# Fitting a nanobody to a PTS sugar transporter subunit IIA

The site on PTS sugar transporter subunit IIA from Tetragenococcus halophilus posed a mixed chemical problem. Exposed leucines and aromatic rings lay among histidines, acidic side chains and open stretches of backbone, so a binder had to cover greasy surface without stranding polar groups away from water. All structures and binding effects described here were computed, and none was measured.

Target sequence: MFKSITRKELNDNKTKNTTIPLYPLAKGKLKDIEEVDDSVYSNKTLGDGFAVTPFEGNVYSPVDGKIVSLFPTKHAIGIQDENKIEYLIHIGIDTIDLNGHGFHNTVKLNQNVKAGDLLTEIDLNYILTKKKTTDILFITLSPNLIESLDLIDDKKVGLNELIGKIILK

Starting nanobody: EVQLVESGGGLVQTGGSLRLSCTASGSISSFVYMGWYRQVPGTQYELVAGIAIGGSTFYEDSVKGRFTISRDNAKNTLYLQMNSLKPEDTGMYYCAGFDVDADAFSWGQGTQVTVSS

Computed backbone of the complex, before any changes:
């Protein structure tokens, strides 16, 4: 069951629960996590989330927080926000096989970031020539703390606009 | 293909304590999530406690305040300190983790916890 809201509904702050605004990962096509072609992610086994199929290689933080994990293979970035929610940004599927080629992190461990800050630059053409997907996944790692993750129903997203929200329990 | 092995289970009286350990066959530095799950035979698995790579923890409501999850990346080990144990805590306890290098969960074989009245 897909869960979507309009932009007008997104801006309607009716709930008393803590709400975390979500901003775009990249310019591209927004997908619900259920649409990702990998069952570990699409079944929400790791947690709720979303993906973007990017039109260009710049990847931005959807949230305010601190960089709490970076990997030598550069295919994933971990962020922890002030509410102690942790997020995983995972670039492509099986992209660890690229051994860091095609990824250029612009952030450091323990760096504070704001929504909209550049996290990494990826070479989309290189990734595709190696027959890997380019979907960028945003996964929450705190399943017991989250009431819902709501996304807009407009599938084409740019930058600097709300695309969703997380409602905490 | 990192393998996870649980230890520390056993028989304990109500109100007692146990400390479970989950030792990995290799580095857990790429495990962005690890957790403890439990099952009474014939039931579904239940998340008991989880810990993300950045240190955030989460607990099933019935164990909050009694159980503490922790991880030690230098020792490649996940722990569950279980205090004030109740008979309803009885079950097989499994360690699991999500390895971003494998894009997959790894699961242990389980360790039995039995809490007597």

Numbering runs sequentially along each chain and follows no antibody scheme. Each candidate was made from the running best, initially the starting nanobody, and compared with it.

## 1. S56D

Binder Ser56, in CDR2, hydrogen-bonded to the target's Gln80 and Lys84 backbone while resting against Glu86. In the prediction, S56D seemed to diminish affinity sharply and was dropped. No reliable pose emerged, but a carboxylate beside target Glu86 would plausibly be repelled.

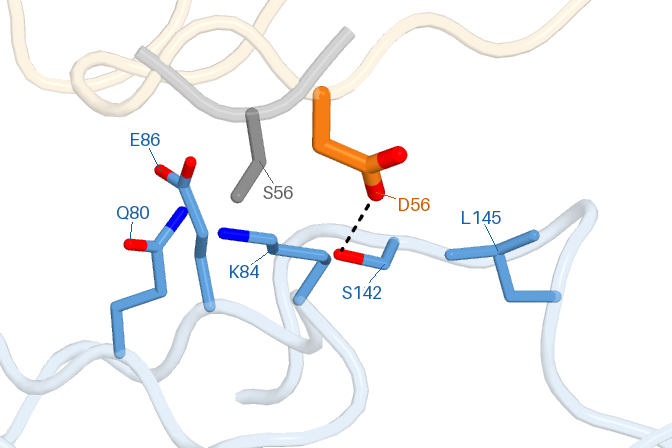
S56D near target Gln80, Lys84 and Glu86, with the old side chain gray, the new one orange and target residues blue. In every panel, a dashed line is a polar contact in that particular model; only those that persist from model to model count as bonds in the text.

## 2. F58L

The binder's Phe58, also in CDR2, lay across the target stretch from Leu141 to Asn144. If F58L were made, the model indicated, binding would probably be severely compromised, so phenylalanine stayed. The candidate could not be placed with confidence; perhaps leucine was too small to replace the broad ring.

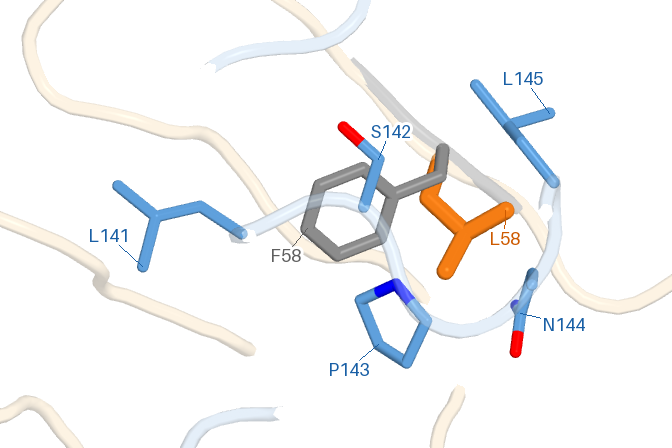
F58L laid onto the earlier design's pose, beside target Leu141 through Leu145.

## 3. Y59P

Binder Tyr59, in CDR2, only grazed target Asn144. The Y59P form was predicted to grip more tightly and became the running best. The backbones of binder Pro59 and Phe58 now hydrogen-bonded to Asn144, framework Leu47 leaned on it, and binder Ser56 settled against target Lys84. Proline restricts backbone rotation and may have held this segment in a suitable shape.

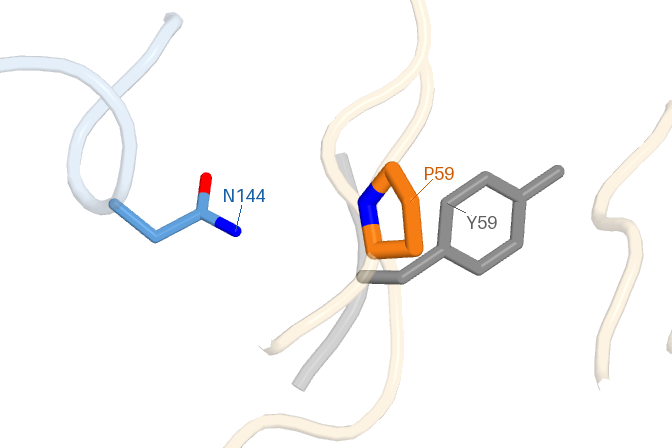
Y59P beside target Asn144.

## 4. D103E

In CDR3, binder Asp103 hydrogen-bonded to target Tyr41 and His90, close to the like charge of Asp94. The short version for D103E: likely no change in predicted binding, so it was not kept. Glutamate bonded to His90 and the Asp94 backbone, but lost Tyr41 and lay near acidic target Asp38 as well. These changes may have cancelled out.

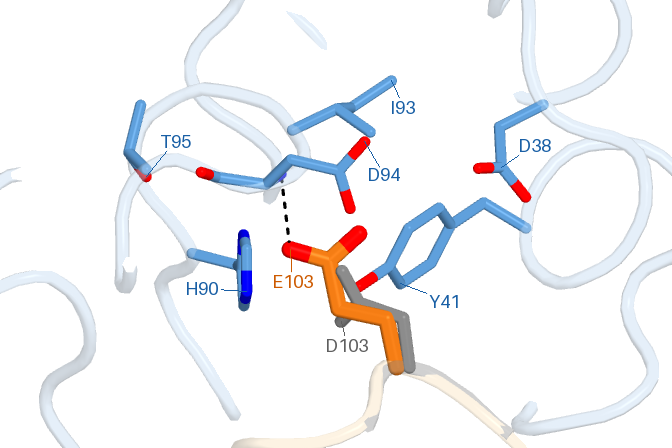
D103E among target Asp38, Tyr41, His90 and Asp94.

## 5. P59D

Binder Pro59 held target Asn144 through a backbone hydrogen bond. Against the running best, P59D was computed to be worse, and proline remained. Aspartate hardly reached Asn144, which also lost its contact with binder Leu47 and its bond to the Phe58 backbone. Since tyrosine had lacked the same contacts, proline's constraint probably organized them.

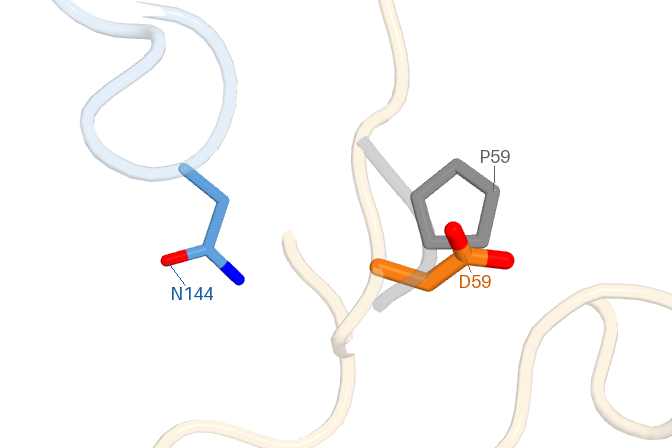
P59D beside target Asn144.

## 6. D101Y

Binder Asp101, in CDR3, rested against target Ile96. Grafting D101Y onto the running best greatly improved its modelled grip, and the replacement was carried forward with Y59P. Tyrosine kept Ile96 and reached target Phe71 and His75. An aromatic ring probably suited this largely nonpolar patch better than a carboxylate, which is costly to strip of water.

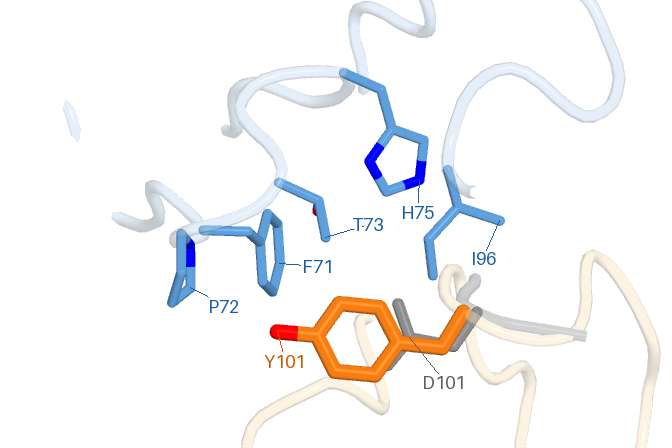
D101Y with target Phe71, His75 and Ile96.

## 7. S56G

Binder Ser56 now hydrogen-bonded to target Gln80, Glu86 and the Lys84 backbone. S56G seemed to diminish predicted affinity and was discarded. Glycine retained only a backbone bond to Glu86, while packing shifted in CDR3. Together with the aspartate result, this suggested that the position called for a small, neutral hydrogen-bond donor.

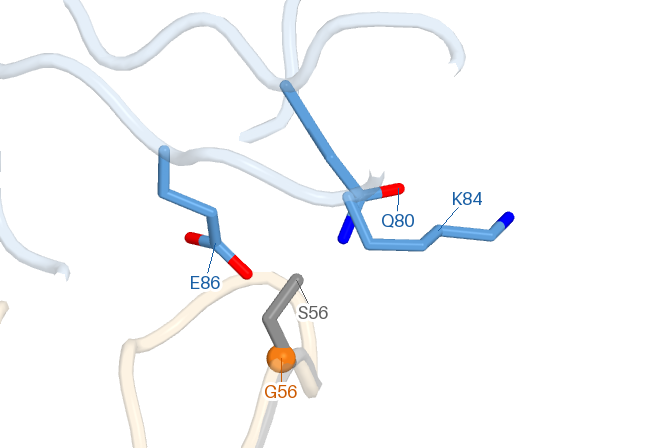
S56G with target Gln80, Lys84 and Glu86.

## 8. S30G

In CDR1, binder Ser30 made only glancing contact with target Phe71. If S30G were made, binding would be expected to remain about the same, so serine stayed. Glycine was equally peripheral, which probably explained the indifference despite some altered CDR3 contacts.

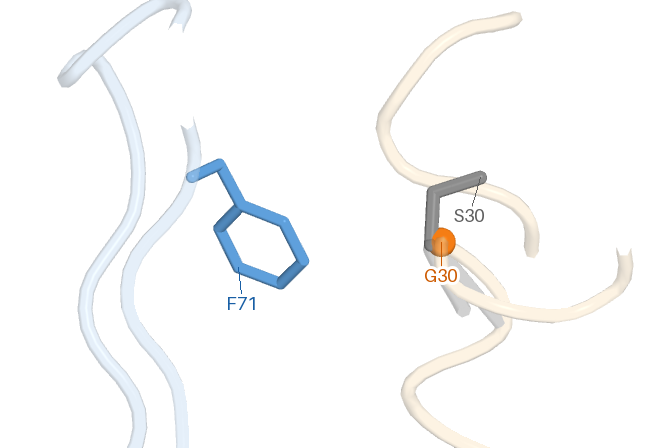
S30G near target Phe71.

## 9. D103E

This replacement recurred, now with binder Tyr101 present. Binder Asp103 still bonded to target Tyr41 and His90, near Asp94. The D103E form was predicted to grip about as tightly and was not adopted. Glutamate again traded Tyr41 for the Asp94 backbone and kept His90, apparently an even exchange that left the like charges close.

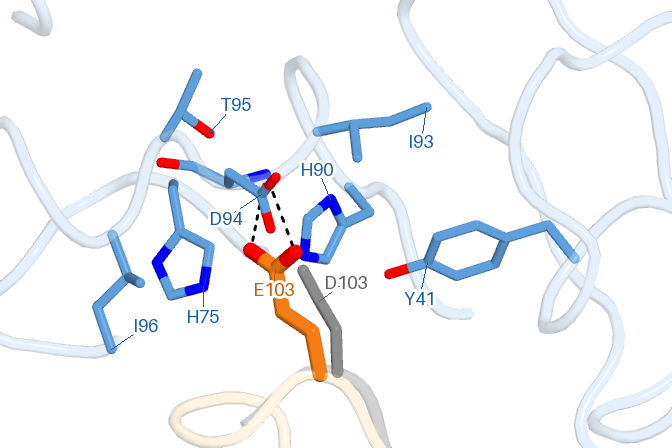
D103E among target Tyr41, His90 and Asp94.

## 10. Y33R

Binder Tyr33, in CDR1, leaned on target Leu46. The short version for Y33R: much better predicted binding, and a new running best. Arginine lay along target Leu46 and Leu141 and hydrogen-bonded to their backbones and that of Thr45. Binder Glu60, in the framework, also met target Asn144. Arginine's long stem can cover leucines while its tip donates bonds to carbonyl oxygens, a likely source of the gain that required no acidic partner.

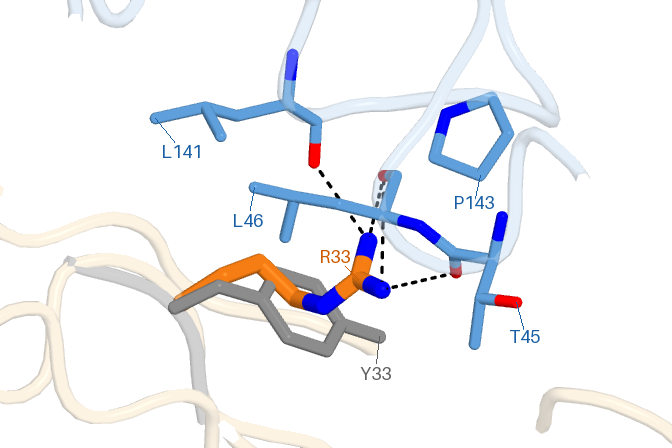
Y33R with target Thr45, Leu46 and Leu141.

## 11. G54R

Binder Gly54, in CDR2, bonded through its backbone to target Glu86. Compared with the running best, G54R was computed to be far worse and was rejected. No trustworthy pose was available to explain why. Although arginine might attract Glu86, the turn may have needed glycine's small size or unusual backbone angles.

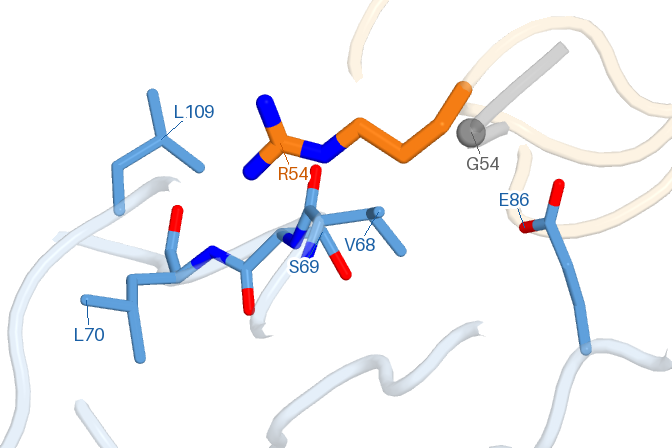
G54R laid onto the earlier design's pose, near target Val68, Ser69 and Glu86.

## 12. V100N

In CDR3, binder Val100 nestled against target Phe71 and Leu88, its backbone bonded to His75. Grafting V100N onto the running best loosened its predicted grip, so valine stayed. Asparagine touched Phe71 and bonded to His75 but left Leu88. Binder Arg33 also lost target Leu141, and binder Asp103 lost its bond to His90. A polar amide was probably a poor match for this greasy spot.

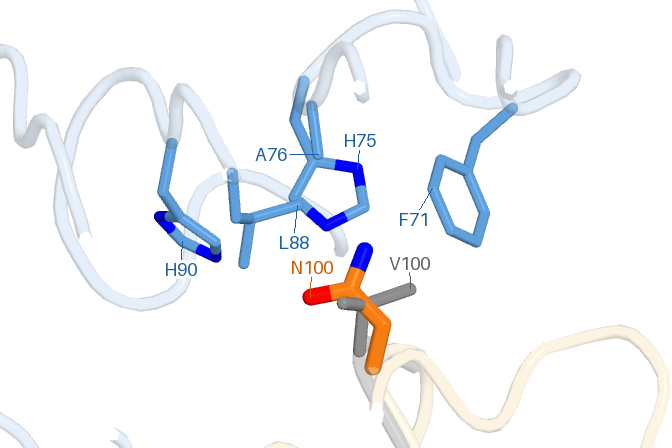
V100N with target Phe71, His75 and Leu88.

## 13. D103S

Binder Asp103 remained bonded to target Tyr41 and His90, with Asp94 nearby. D103S seemed to leave modelled affinity intact and was not carried forward. Serine kept only the Tyr41 bond. Relief of repulsion may have offset the loss of His90, or, given the glutamate results, this side chain may simply have contributed little.

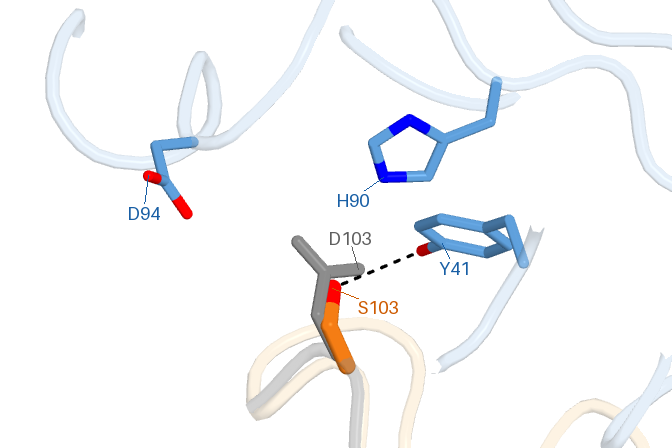
D103S with target Tyr41, His90 and Asp94.

## 14. F58Y

Binder Phe58 now covered target Leu141, Ser142, Asn144 and Leu145. If F58Y were made, predicted binding would be compromised, so phenylalanine was retained. Tyrosine gained bonds to the target's Lys84 and Glu86 backbones but stopped packing against Leu141 and Asn144, and binder Arg33 lost its Leu141 packing too. Considered alongside leucine, this suggested that a well-seated ring mattered more than added hydrogen bonds.

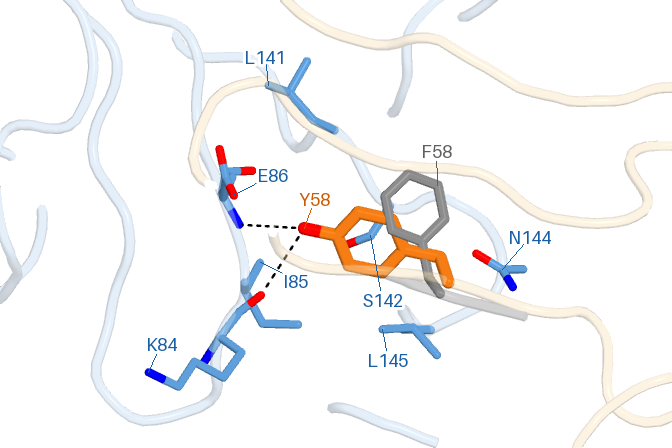
F58Y with target Lys84, Glu86, Leu141, Ser142, Asn144 and Leu145.

## 15. Y101W

Binder Tyr101 sat against target Phe71 and Ile96. The Y101W form was predicted to grip less tightly and was set aside. Tryptophan touched only Ile96, as aspartate had. Its larger ring system perhaps could not lie against Phe71, the contact that most consistently distinguished tyrosine.

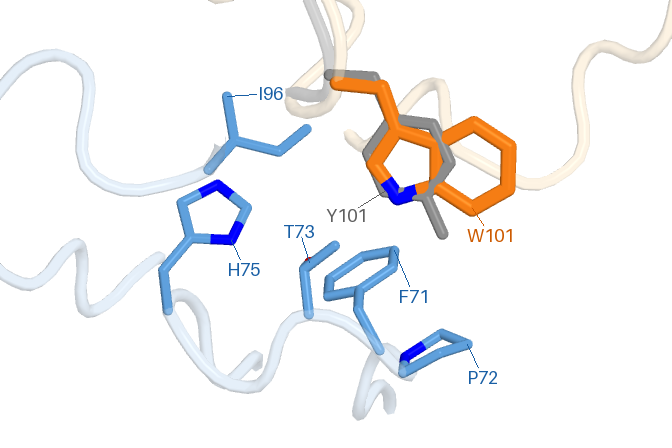
Y101W with target Phe71, His75 and Ile96.

## The resulting design

The overall best was Y33R+Y59P+D101Y, predicted to bind far better than the starting nanobody, with a confidently modelled interface.

Final sequence: EVQLVESGGGLVQTGGSLRLSCTASGSISSFVRMGWYRQVPGTQYELVAGIAIGGSTFPEDSVKGRFTISRDNAKNTLYLQMNSLKPEDTGMYYCAGFDVYADAFSWGQGTQVTVSS

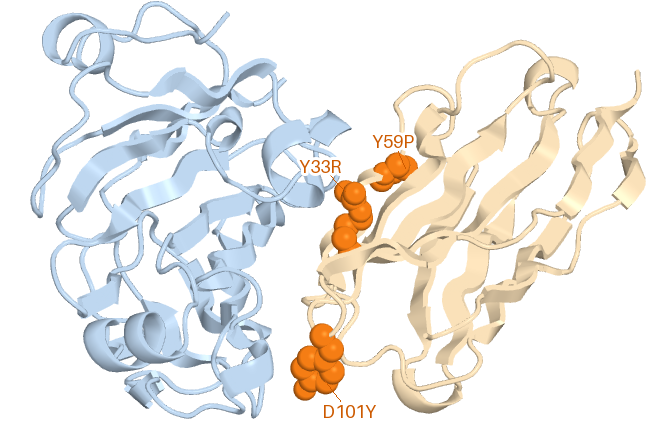
The whole final complex, with the target pale blue, the binder pale orange and the side chains of Y33R+Y59P+D101Y as orange spheres.

## What this target wants from a binder

The predictions favored arginine at binder position 33 to reach exposed target backbone, proline at 59 to present the main chain to target Asn144, and tyrosine at 101 to span target Phe71 and Ile96. They also favored keeping the binder's compact Gly54, hydrogen-bonding Ser56, aromatic Phe58 and nonpolar Val100. Binder Phe98 and Phe105 covered the region around target Leu46 but were never varied, while positions 30 and 103 tolerated the replacements tried.

In the binder, the predictions argued against arginine at 54, acid or a missing side chain at 56, aspartate at 59, a polar amide at 100 and a larger ring at 101. At 58, they disfavored both removing the ring and adding a hydroxyl to it.